Side-chain changes in a minibinder against a phage tail assembly protein

The target is a phage tail assembly protein from bacteria, possibly just one domain of it: MKGIPIVLDKERHLRMTLNAMIQFEELTGKEFTKLKLSEMTIKDMRILLWLCLLWEDPALTEEEVGAMIGLDNMAAVFDAVAQLTVPNPTPGPASHESSGPSQESISG

The starting design is an 82-residue, three-helix minibinder: SPEAFVKRLESALTKLENGNPEIKGLISGFLNAKFLEHLIKEEMERLKDKGGEEYKKLAFLAARAKETKERFSALYDKKIAQ

This is the structural model for those sequences.
């Protein structure tokens, strides 16, 4: 699986890997599976985003990733990060139902 | 321009304030509100020596972003504690 697409300096793909979770805990001191949302700092947000990009581009730095996020793209970027943090999401509206057209009067 | 940027910040914040999101939307909403708060405070720092109406508007927007951020995090934390 390619991961969740986002557009930064170019199209990139986010993936929540075990390494990303381990490194997040090592760098922040916060246990990822028990983290309350209110405890997230801006630094934590940058770290998490960066770590989820490393599987595709190991040469990226935190500072480079932070420089790619601004008002123009923040909604799409943080929507994608949120998708990584929910269990097994249903495919998006552009995806068909698992059985195709059989559930409704509409196939798409 | 600073005026146009402030207007874009206000528009983004108003959209978040009017949202009524599910669990994924609470996470996204929190992250966006926190980042907006950050951007607003950065712009306030750039403008603090010049003062004026834009600085005052940014201070108000920062307070609104903080409230929205805290609302989303409280709702999310409550949901996962259930």
């Amino acid at each position: 699986m390619k991961g969740i697409p986002i557009v930064l300096d170019k199209e990139r793909h986010l993936r929540m890997t075990l390494n990303a979770m381990i490194q997040f805990e090592e760098l922040t001191g916060k246990e990822f599976t028990k983290l309350k949302l209110s405890e997230m700092t801006i630094k934590d947000m940058r770290i998490l985003l960066w770590l989820c990009l490393l599987w595709e581009d190991p040469a990226l730095t935190e500072e480079e990733v932070g420089a790619m996020i601004g008002l123009d793209n923040m909604a799409a970027v943080f929507d994608a990060v949120a998708q990584l943090t929910v269990p097994n999401p249903t495919p998006g509206p552009a995806s068909h139902e698992s059985s195709g057209p059989s559930q409704e009067s509409i196939s798409g | 321009s600073p005026e146009a940027f402030v207007k874009r910040l206000e528009s983004a914040l108003t959209k978040l304030e009017n949202g009524n999101p599910e669990i994924k939307g609470l996470i996204s909403g929190f992250l966006n509100a926190k980042f907006l708060e950050h951007l607003i405070k950065e712009e306030m720092e750039r403008l603090k020596d010049k003062g004026g109406e834009e600085y005052k508007k940014l201070a108000f927007l920062a307070a609104r972003a903080k409230e929205t951020k805290e609302r989303f995090s409280a709702l999310y934390d409550k949901k996962i504690a259930q």

The site is largely hydrophobic, built around target Leu37, Ile42, Met45, Met74, Phe78 and Val81, with Leu71 in an adjoining loop. The binder lays helix 2 across it, while helix 1 reaches target Leu71 and helix 3 meets target Leu37 and Ser38. All structures and binding outcomes here are computed predictions, not measurements. Each variant is made from the best design so far, called the baseline, and compared with it.

Predicted affinity for the Leu9→Phe/Ile27→Asn/Ser28→Asp variant drops sharply. In the baseline, binder Leu9 touches target Leu71, Ile27 sits against target Leu37 and Ala82, and Ser28 hydrogen-bonds to target Asp79. The variant has no reliable bound arrangement. Putting an amide on a greasy patch and an acid beside another acid could both hurt, but their effects cannot be separated from that of the larger residue at position 9.

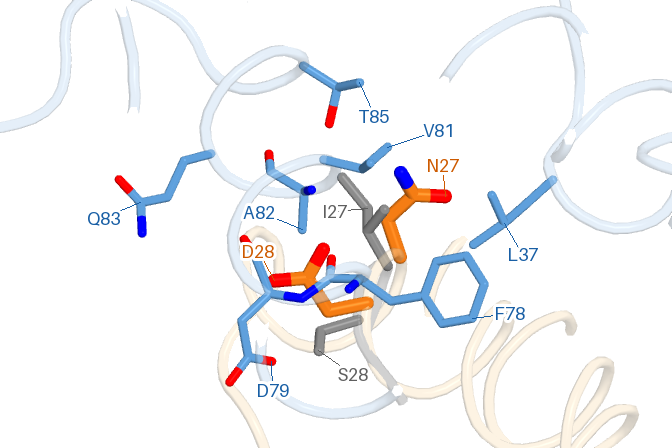
Ile27→Asn/Ser28→Asp laid onto the baseline pose, with old side chains gray, new ones orange and target residues, including Leu37, Asp79 and Ala82, blue. Each close-up shows one of several predicted models, with close polar atoms joined by dashes; the text counts only contacts that most of the models share.

Relative to the baseline, Ser28→Phe/Phe30→Ile/Leu36→Met is predicted to strongly disfavor complex formation. These helix 2 changes remove the hydroxyl that bonds to target Asp79, the ring lying on target Leu37 and Ser38, and the leucine touching target Met74. The binder can no longer be placed with confidence, so what the replacements touch is unknown.

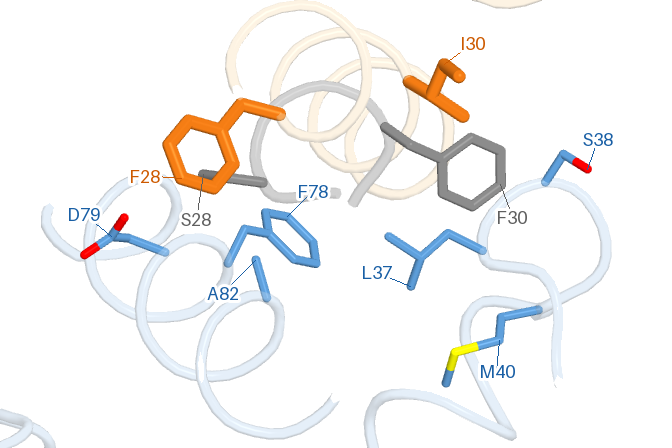
Ser28→Phe/Phe30→Ile near target Leu37, Ser38 and Asp79.

Introduced into the binder, Leu31→Ile gives a severely compromised predicted affinity. Leu31 reaches from helix 2 to target Met45, Phe78 and Val81. Isoleucine misses Val81, and binder Lys34 loses its hydrogen bond to the target Met40 backbone, although binder Phe35 picks up target Ile42. Since the two side chains are isomers, shape is the likely problem: isoleucine branches next to the backbone and may fill this hollow poorly.

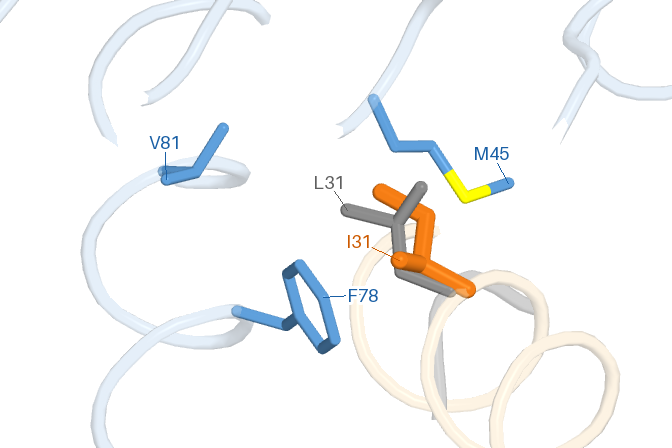
Leu31→Ile against target Met45, Phe78 and Val81.

With Phe35→Trp/Leu36→Asn/Asp77→Tyr, the binder is expected to hold the target far less tightly. Binder Phe35 normally covers target Ile69, Gly70, Met74 and Phe78, with Leu36 alongside, whereas Asp77 on helix 3 only grazes target Lys36 through Ser38. No trustworthy pose emerges. An oversized ring or a polar neighbor could each disturb this hydrophobic cluster.

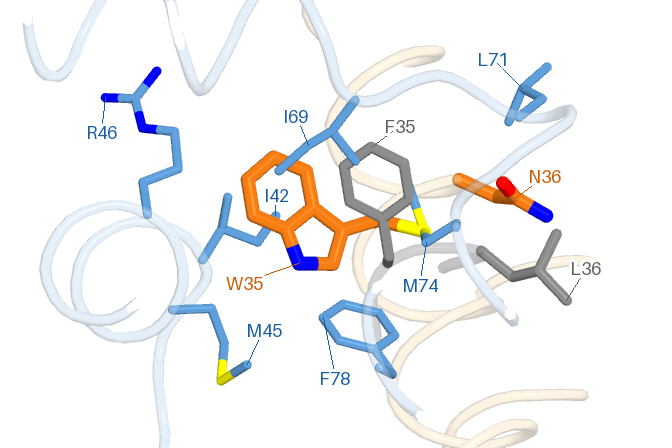
Phe35→Trp/Leu36→Asn among target Ile69, Leu71, Met74 and Phe78.

The computed verdict on Ser28→Val/Asn32→Val/Asp77→His is greatly reduced binding. Binder Val28 still touches target Asp79 but cannot hydrogen-bond through its side chain. Binder Val32 rests on target Met74 and Ala75, giving up asparagine's bond to the Ala75 backbone and its contact with target Phe78. Binder His77 finds no steady partner, and Lys24 and Leu31 lose some packing. The missing hydrogen bonds are a plausible cause, though neither is tested alone.

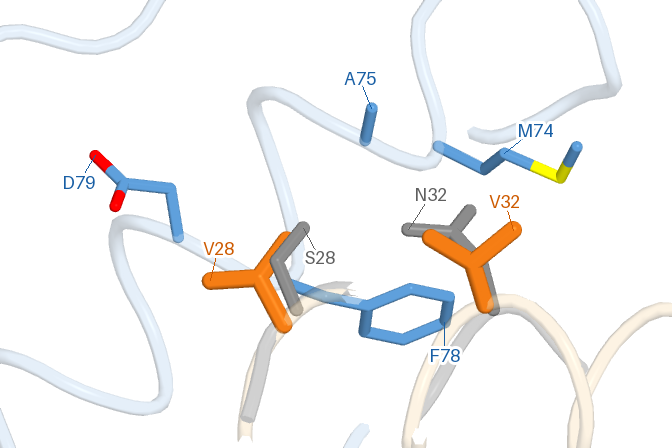
Asn32→Val/Ser28→Val near target Met74, Ala75, Phe78 and Asp79, with the old binder laid onto the new pose.

Per the model, binding after Asn32→Ala/Phe35→Ile/Leu36→Gln moves steeply downward. All three original residues touch target Met74, and the variant has no well-defined complex. It probably suffers from some combination of losing the bond to target Ala75, shrinking the aromatic side chain and making position 36 polar.

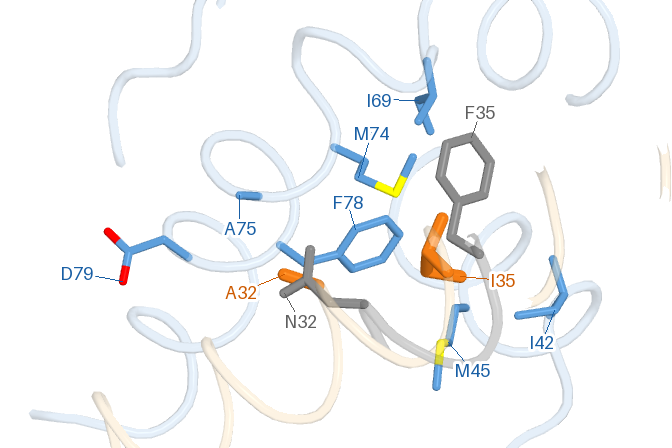
Phe35→Ile/Asn32→Ala near target Ile69, Met74, Ala75 and Phe78.

Predicted affinity for the His38→Tyr variant stays about the same. Either ring leans from helix 2 onto target Ile42, so the larger tyrosine apparently adds nothing useful. The starting design remains the baseline.

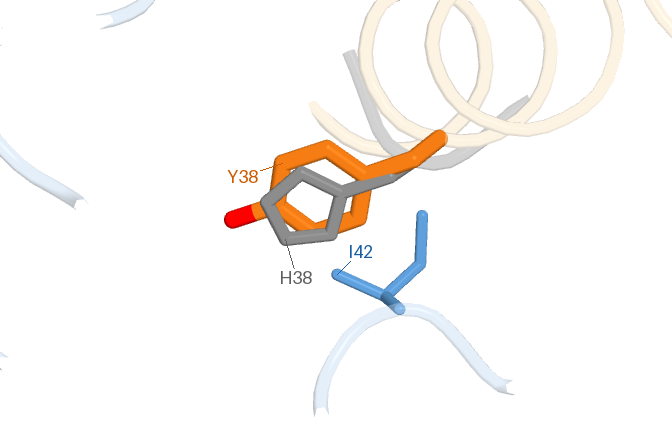
His38→Tyr beside target Ile42.

Compared with the baseline, Phe5→Trp/Leu36→Glu/Asp77→Glu makes the modelled complex much less favorable. Before the changes, Phe5 on helix 1 touches target Leu71, Leu36 touches target Met74, and Asp77 is peripheral. Afterward the pose is too uncertain to read. A charge beside the target's methionine is one suspect, and the bulk of tryptophan is another.

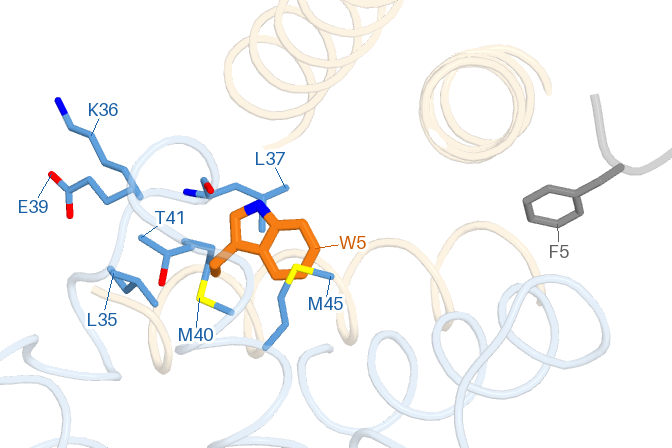
Phe5→Trp laid onto the baseline pose, with target Leu35, Leu37, Met40 and Met45 among the residues drawn.

Introduced alone, Leu36→Gln badly compromises predicted affinity. Leucine's contact with target Met74 looks modest, yet glutamine leaves the binder without a dependable placement. This suggests that position 36 needs a nonpolar side chain, for the interface or for the binder's own packing. It also means the earlier variants that made this position polar say little about their other changes.

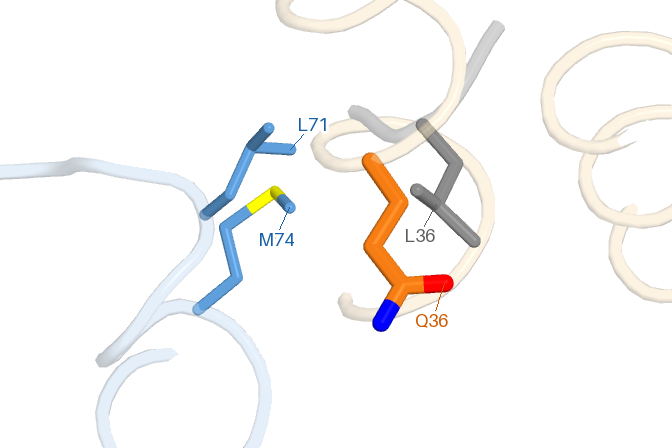
Leu36→Gln near target Leu71 and Met74.

With Ala12→Val, the binder is predicted to bind about as tightly. On helix 1, alanine only brushes target Leu71, while valine makes full contact. That leucine already has several binder partners, which may be why more coverage brings no benefit. Alanine stays.

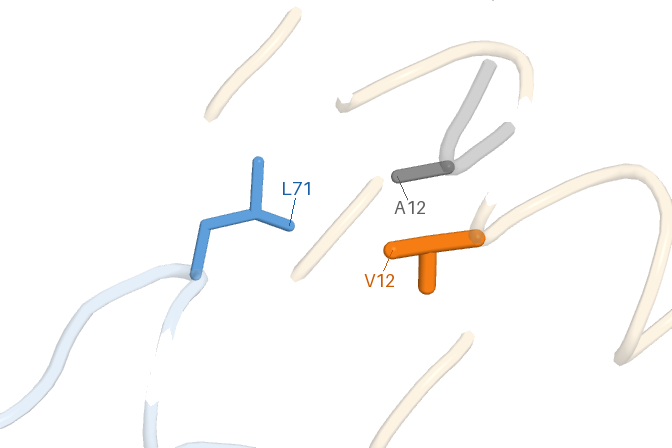
Ala12→Val beside target Leu71.

The modelled verdict on Lys34→Leu is essentially unchanged binding. The helix 2 lysine stretches along target Met40, Thr41, Ile42 and Met45 and bonds to the Met40 backbone, whereas leucine reaches only Thr41 and Ile42. Binder Phe30 also leaves target Ser38, and binder Asn32 loses its bond to target Ala75. Neither backbone hydrogen bond seems indispensable, then, although a new contact between binder Phe35 and target Ile42 may compensate. Lysine is retained.

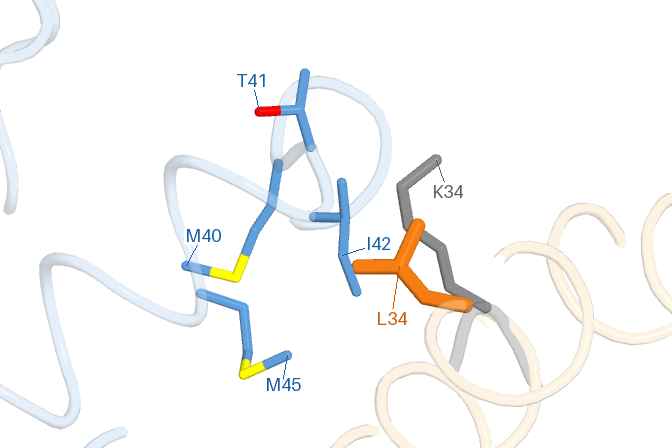
Lys34→Leu along target Met40, Thr41, Ile42 and Met45.

Per the model, binding after Lys24→Pro moves sharply upward, and this variant becomes the baseline. Lysine touches target Ala82, Gln83 and Val86, while proline here touches just Val86. On helix 1, Pro2 gains target Leu71 and Phe5 gains target Met74, but Arg8 loses both target Leu71 and its salt bridge to target Asp72. Binder Phe35 also leaves target Gly70. These trades do not obviously explain the gain. Position 24 lies near the start of helix 2, where proline's rigid backbone may help set up the binding helix.

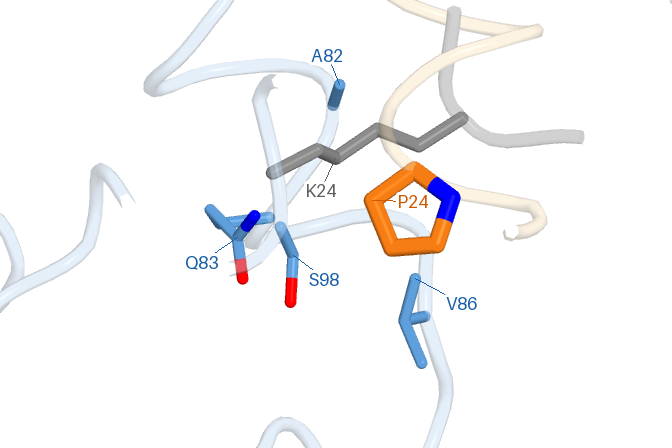
Lys24→Pro near target Ala82, Gln83 and Val86.

Predicted affinity for the Leu39→Lys variant holds roughly level, and the change is not kept. Both residues reach from helix 2 to target Leu71, presumably because lysine's hydrocarbon stem can stand in for leucine while its charge stays in water.

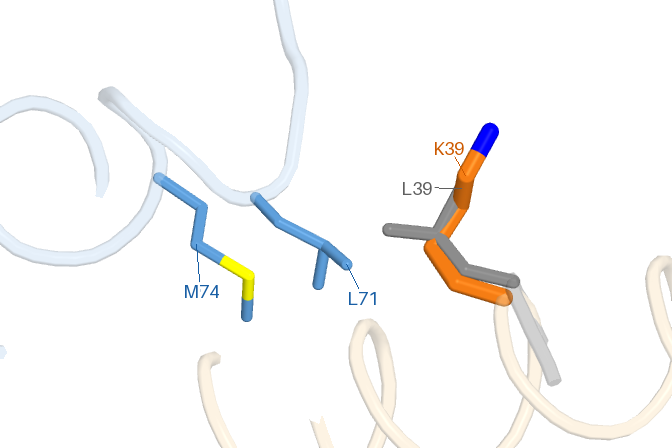
Leu39→Lys near target Leu71 and Met74.

Relative to the baseline, Pro24→Lys/Leu31→Phe/Phe35→Leu is predicted to disfavor complex formation. Lys24 recovers its original contacts. Binder Phe31 adds target Leu37 and Met40 but misses Val81, and binder Leu35 trades target Ile69 for Ile42 and Met45. The pose shifts, returning helix 1 to its earlier contacts and taking binder Asn32 off target Met74. Removing proline could account for the decline by itself, so the other changes cannot be judged individually.

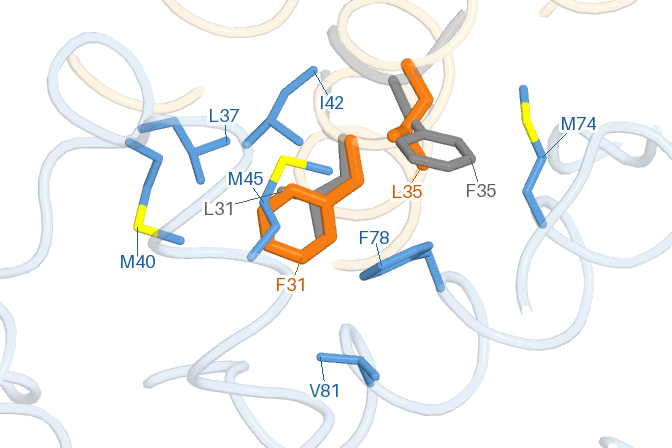
Phe35→Leu/Leu31→Phe among target Leu37, Met40, Ile42, Met45 and Phe78.

Introduced together, Pro24→Lys/Leu31→Met/Lys69→Arg leave predicted affinity about where it is, so the baseline stands. Binder Lys24 again touches target Ala82, Gln83 and Val86. Binder Met31 preserves the contacts with target Met45, Phe78 and Val81, and binder Phe30 gains target Met40. Position 69 on helix 3 has no steady target contact either way. Breaking even without proline suggests that another change compensates, with methionine the likelier candidate given its location.

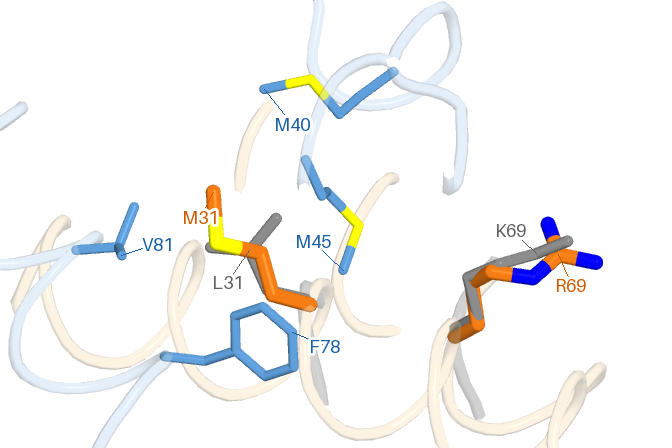
Leu31→Met/Lys69→Arg, with target Met40, Met45, Phe78 and Val81.

With Glu3→Lys/Leu31→Met/Phe72→Ile, the binder is predicted to bind more tightly, and all three changes join Pro24 in the baseline. Met31 keeps leucine's partners and also reaches target Met40, perhaps because a longer, unbranched chain adapts well to this methionine-lined hollow. Position 3 on helix 1 and position 72 on helix 3 make no steady target contact before or after. They could still act through the binder's fold, so the gain belongs to the set.

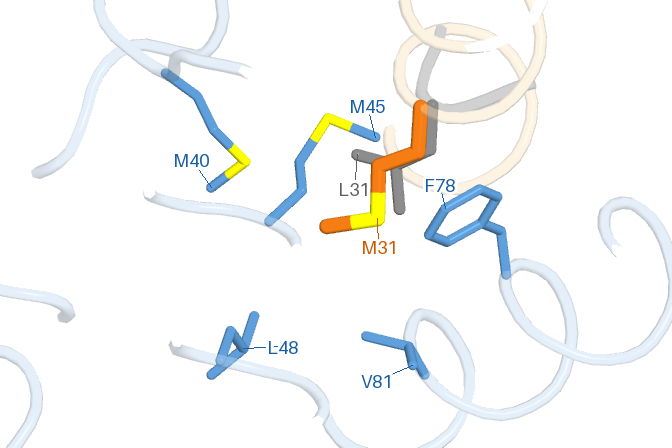
Leu31→Met among target Met40, Met45, Leu48, Phe78 and Val81.

The computed verdict on Lys57→Arg is reduced binding, so lysine stays. Neither side chain engages the target from this helix 3 position, yet the pose shifts. Binder Pro2 leaves target Leu71 and binder Phe5 leaves target Met74 and Ala75, while binder Arg8 and Leu9 move onto Leu71 and Phe35 regains target Gly70. The contacts do not explain how a distant change causes this.

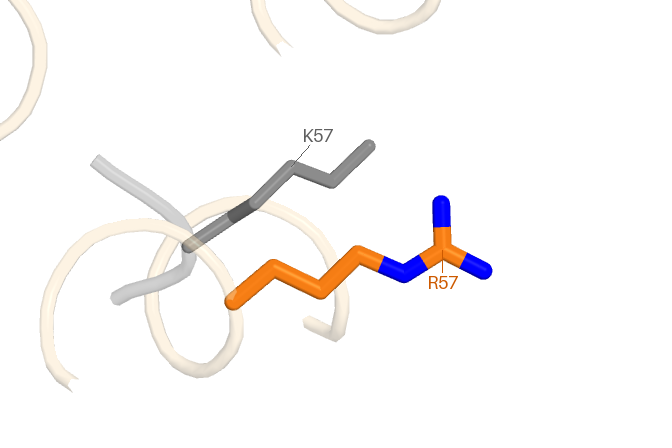
Lys57→Arg, with no target residue close enough to draw.

Per the model, binding after Glu22→Asp moves neither up nor down to any real extent, and glutamate stays. From the loop before helix 2, Glu22 hydrogen-bonds to target His96. The shorter aspartate makes no lasting contact, and binder Phe30 slips off target Ser38, which suggests that both interactions contribute little.

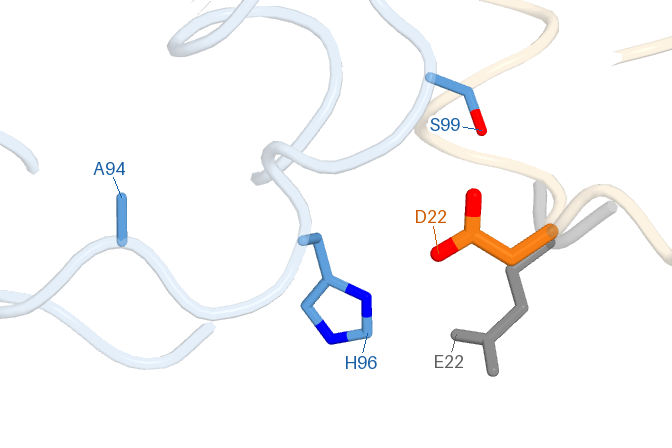
Glu22→Asp near target Ala94, His96 and Ser99.

The best design overall carries Glu3→Lys/Lys24→Pro/Leu31→Met/Phe72→Ile, has a confidently modelled interface and is predicted to bind far better than the start: SPKAFVKRLESALTKLENGNPEIPGLISGFMNAKFLEHLIKEEMERLKDKGGEEYKKLAFLAARAKETKERISALYDKKIAQ

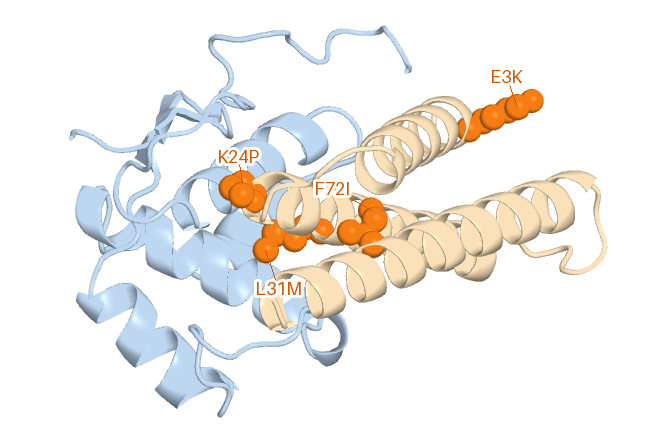
The final complex, with the target pale blue, the binder pale orange and side chains that differ from the start as orange spheres.

For this target, the predictions favor a binder whose helix 2 presents a well-fitted hydrophobic face. Binder Ile27 and Phe30 cover target Leu37, and binder Phe35 spans target Ile42, Ile69, Met74 and Phe78, though none of the three is tested alone. Position 31 does best with methionine or leucine, which reach target Val81 as well as Met45 and Phe78. Proline at position 24 is the clearest single gain. Leu36 is worth keeping too, even though it is not among the final design's steady contacts.

Around that face, the favored designs retain binder Ser28 and Asn32 as hydrogen-bond partners for target Asp79 and the Ala75 backbone, and bring Pro2 and Phe5 onto target Leu71. Binder positions 12, 22, 34, 38 and 39 each tolerate the alternative tried. The predictions argue against isoleucine at 31, a polar residue at 36 and arginine at 57 and, less certainly, against replacing the small hydroxyl side chain at 28 with an acidic or hydrophobic one.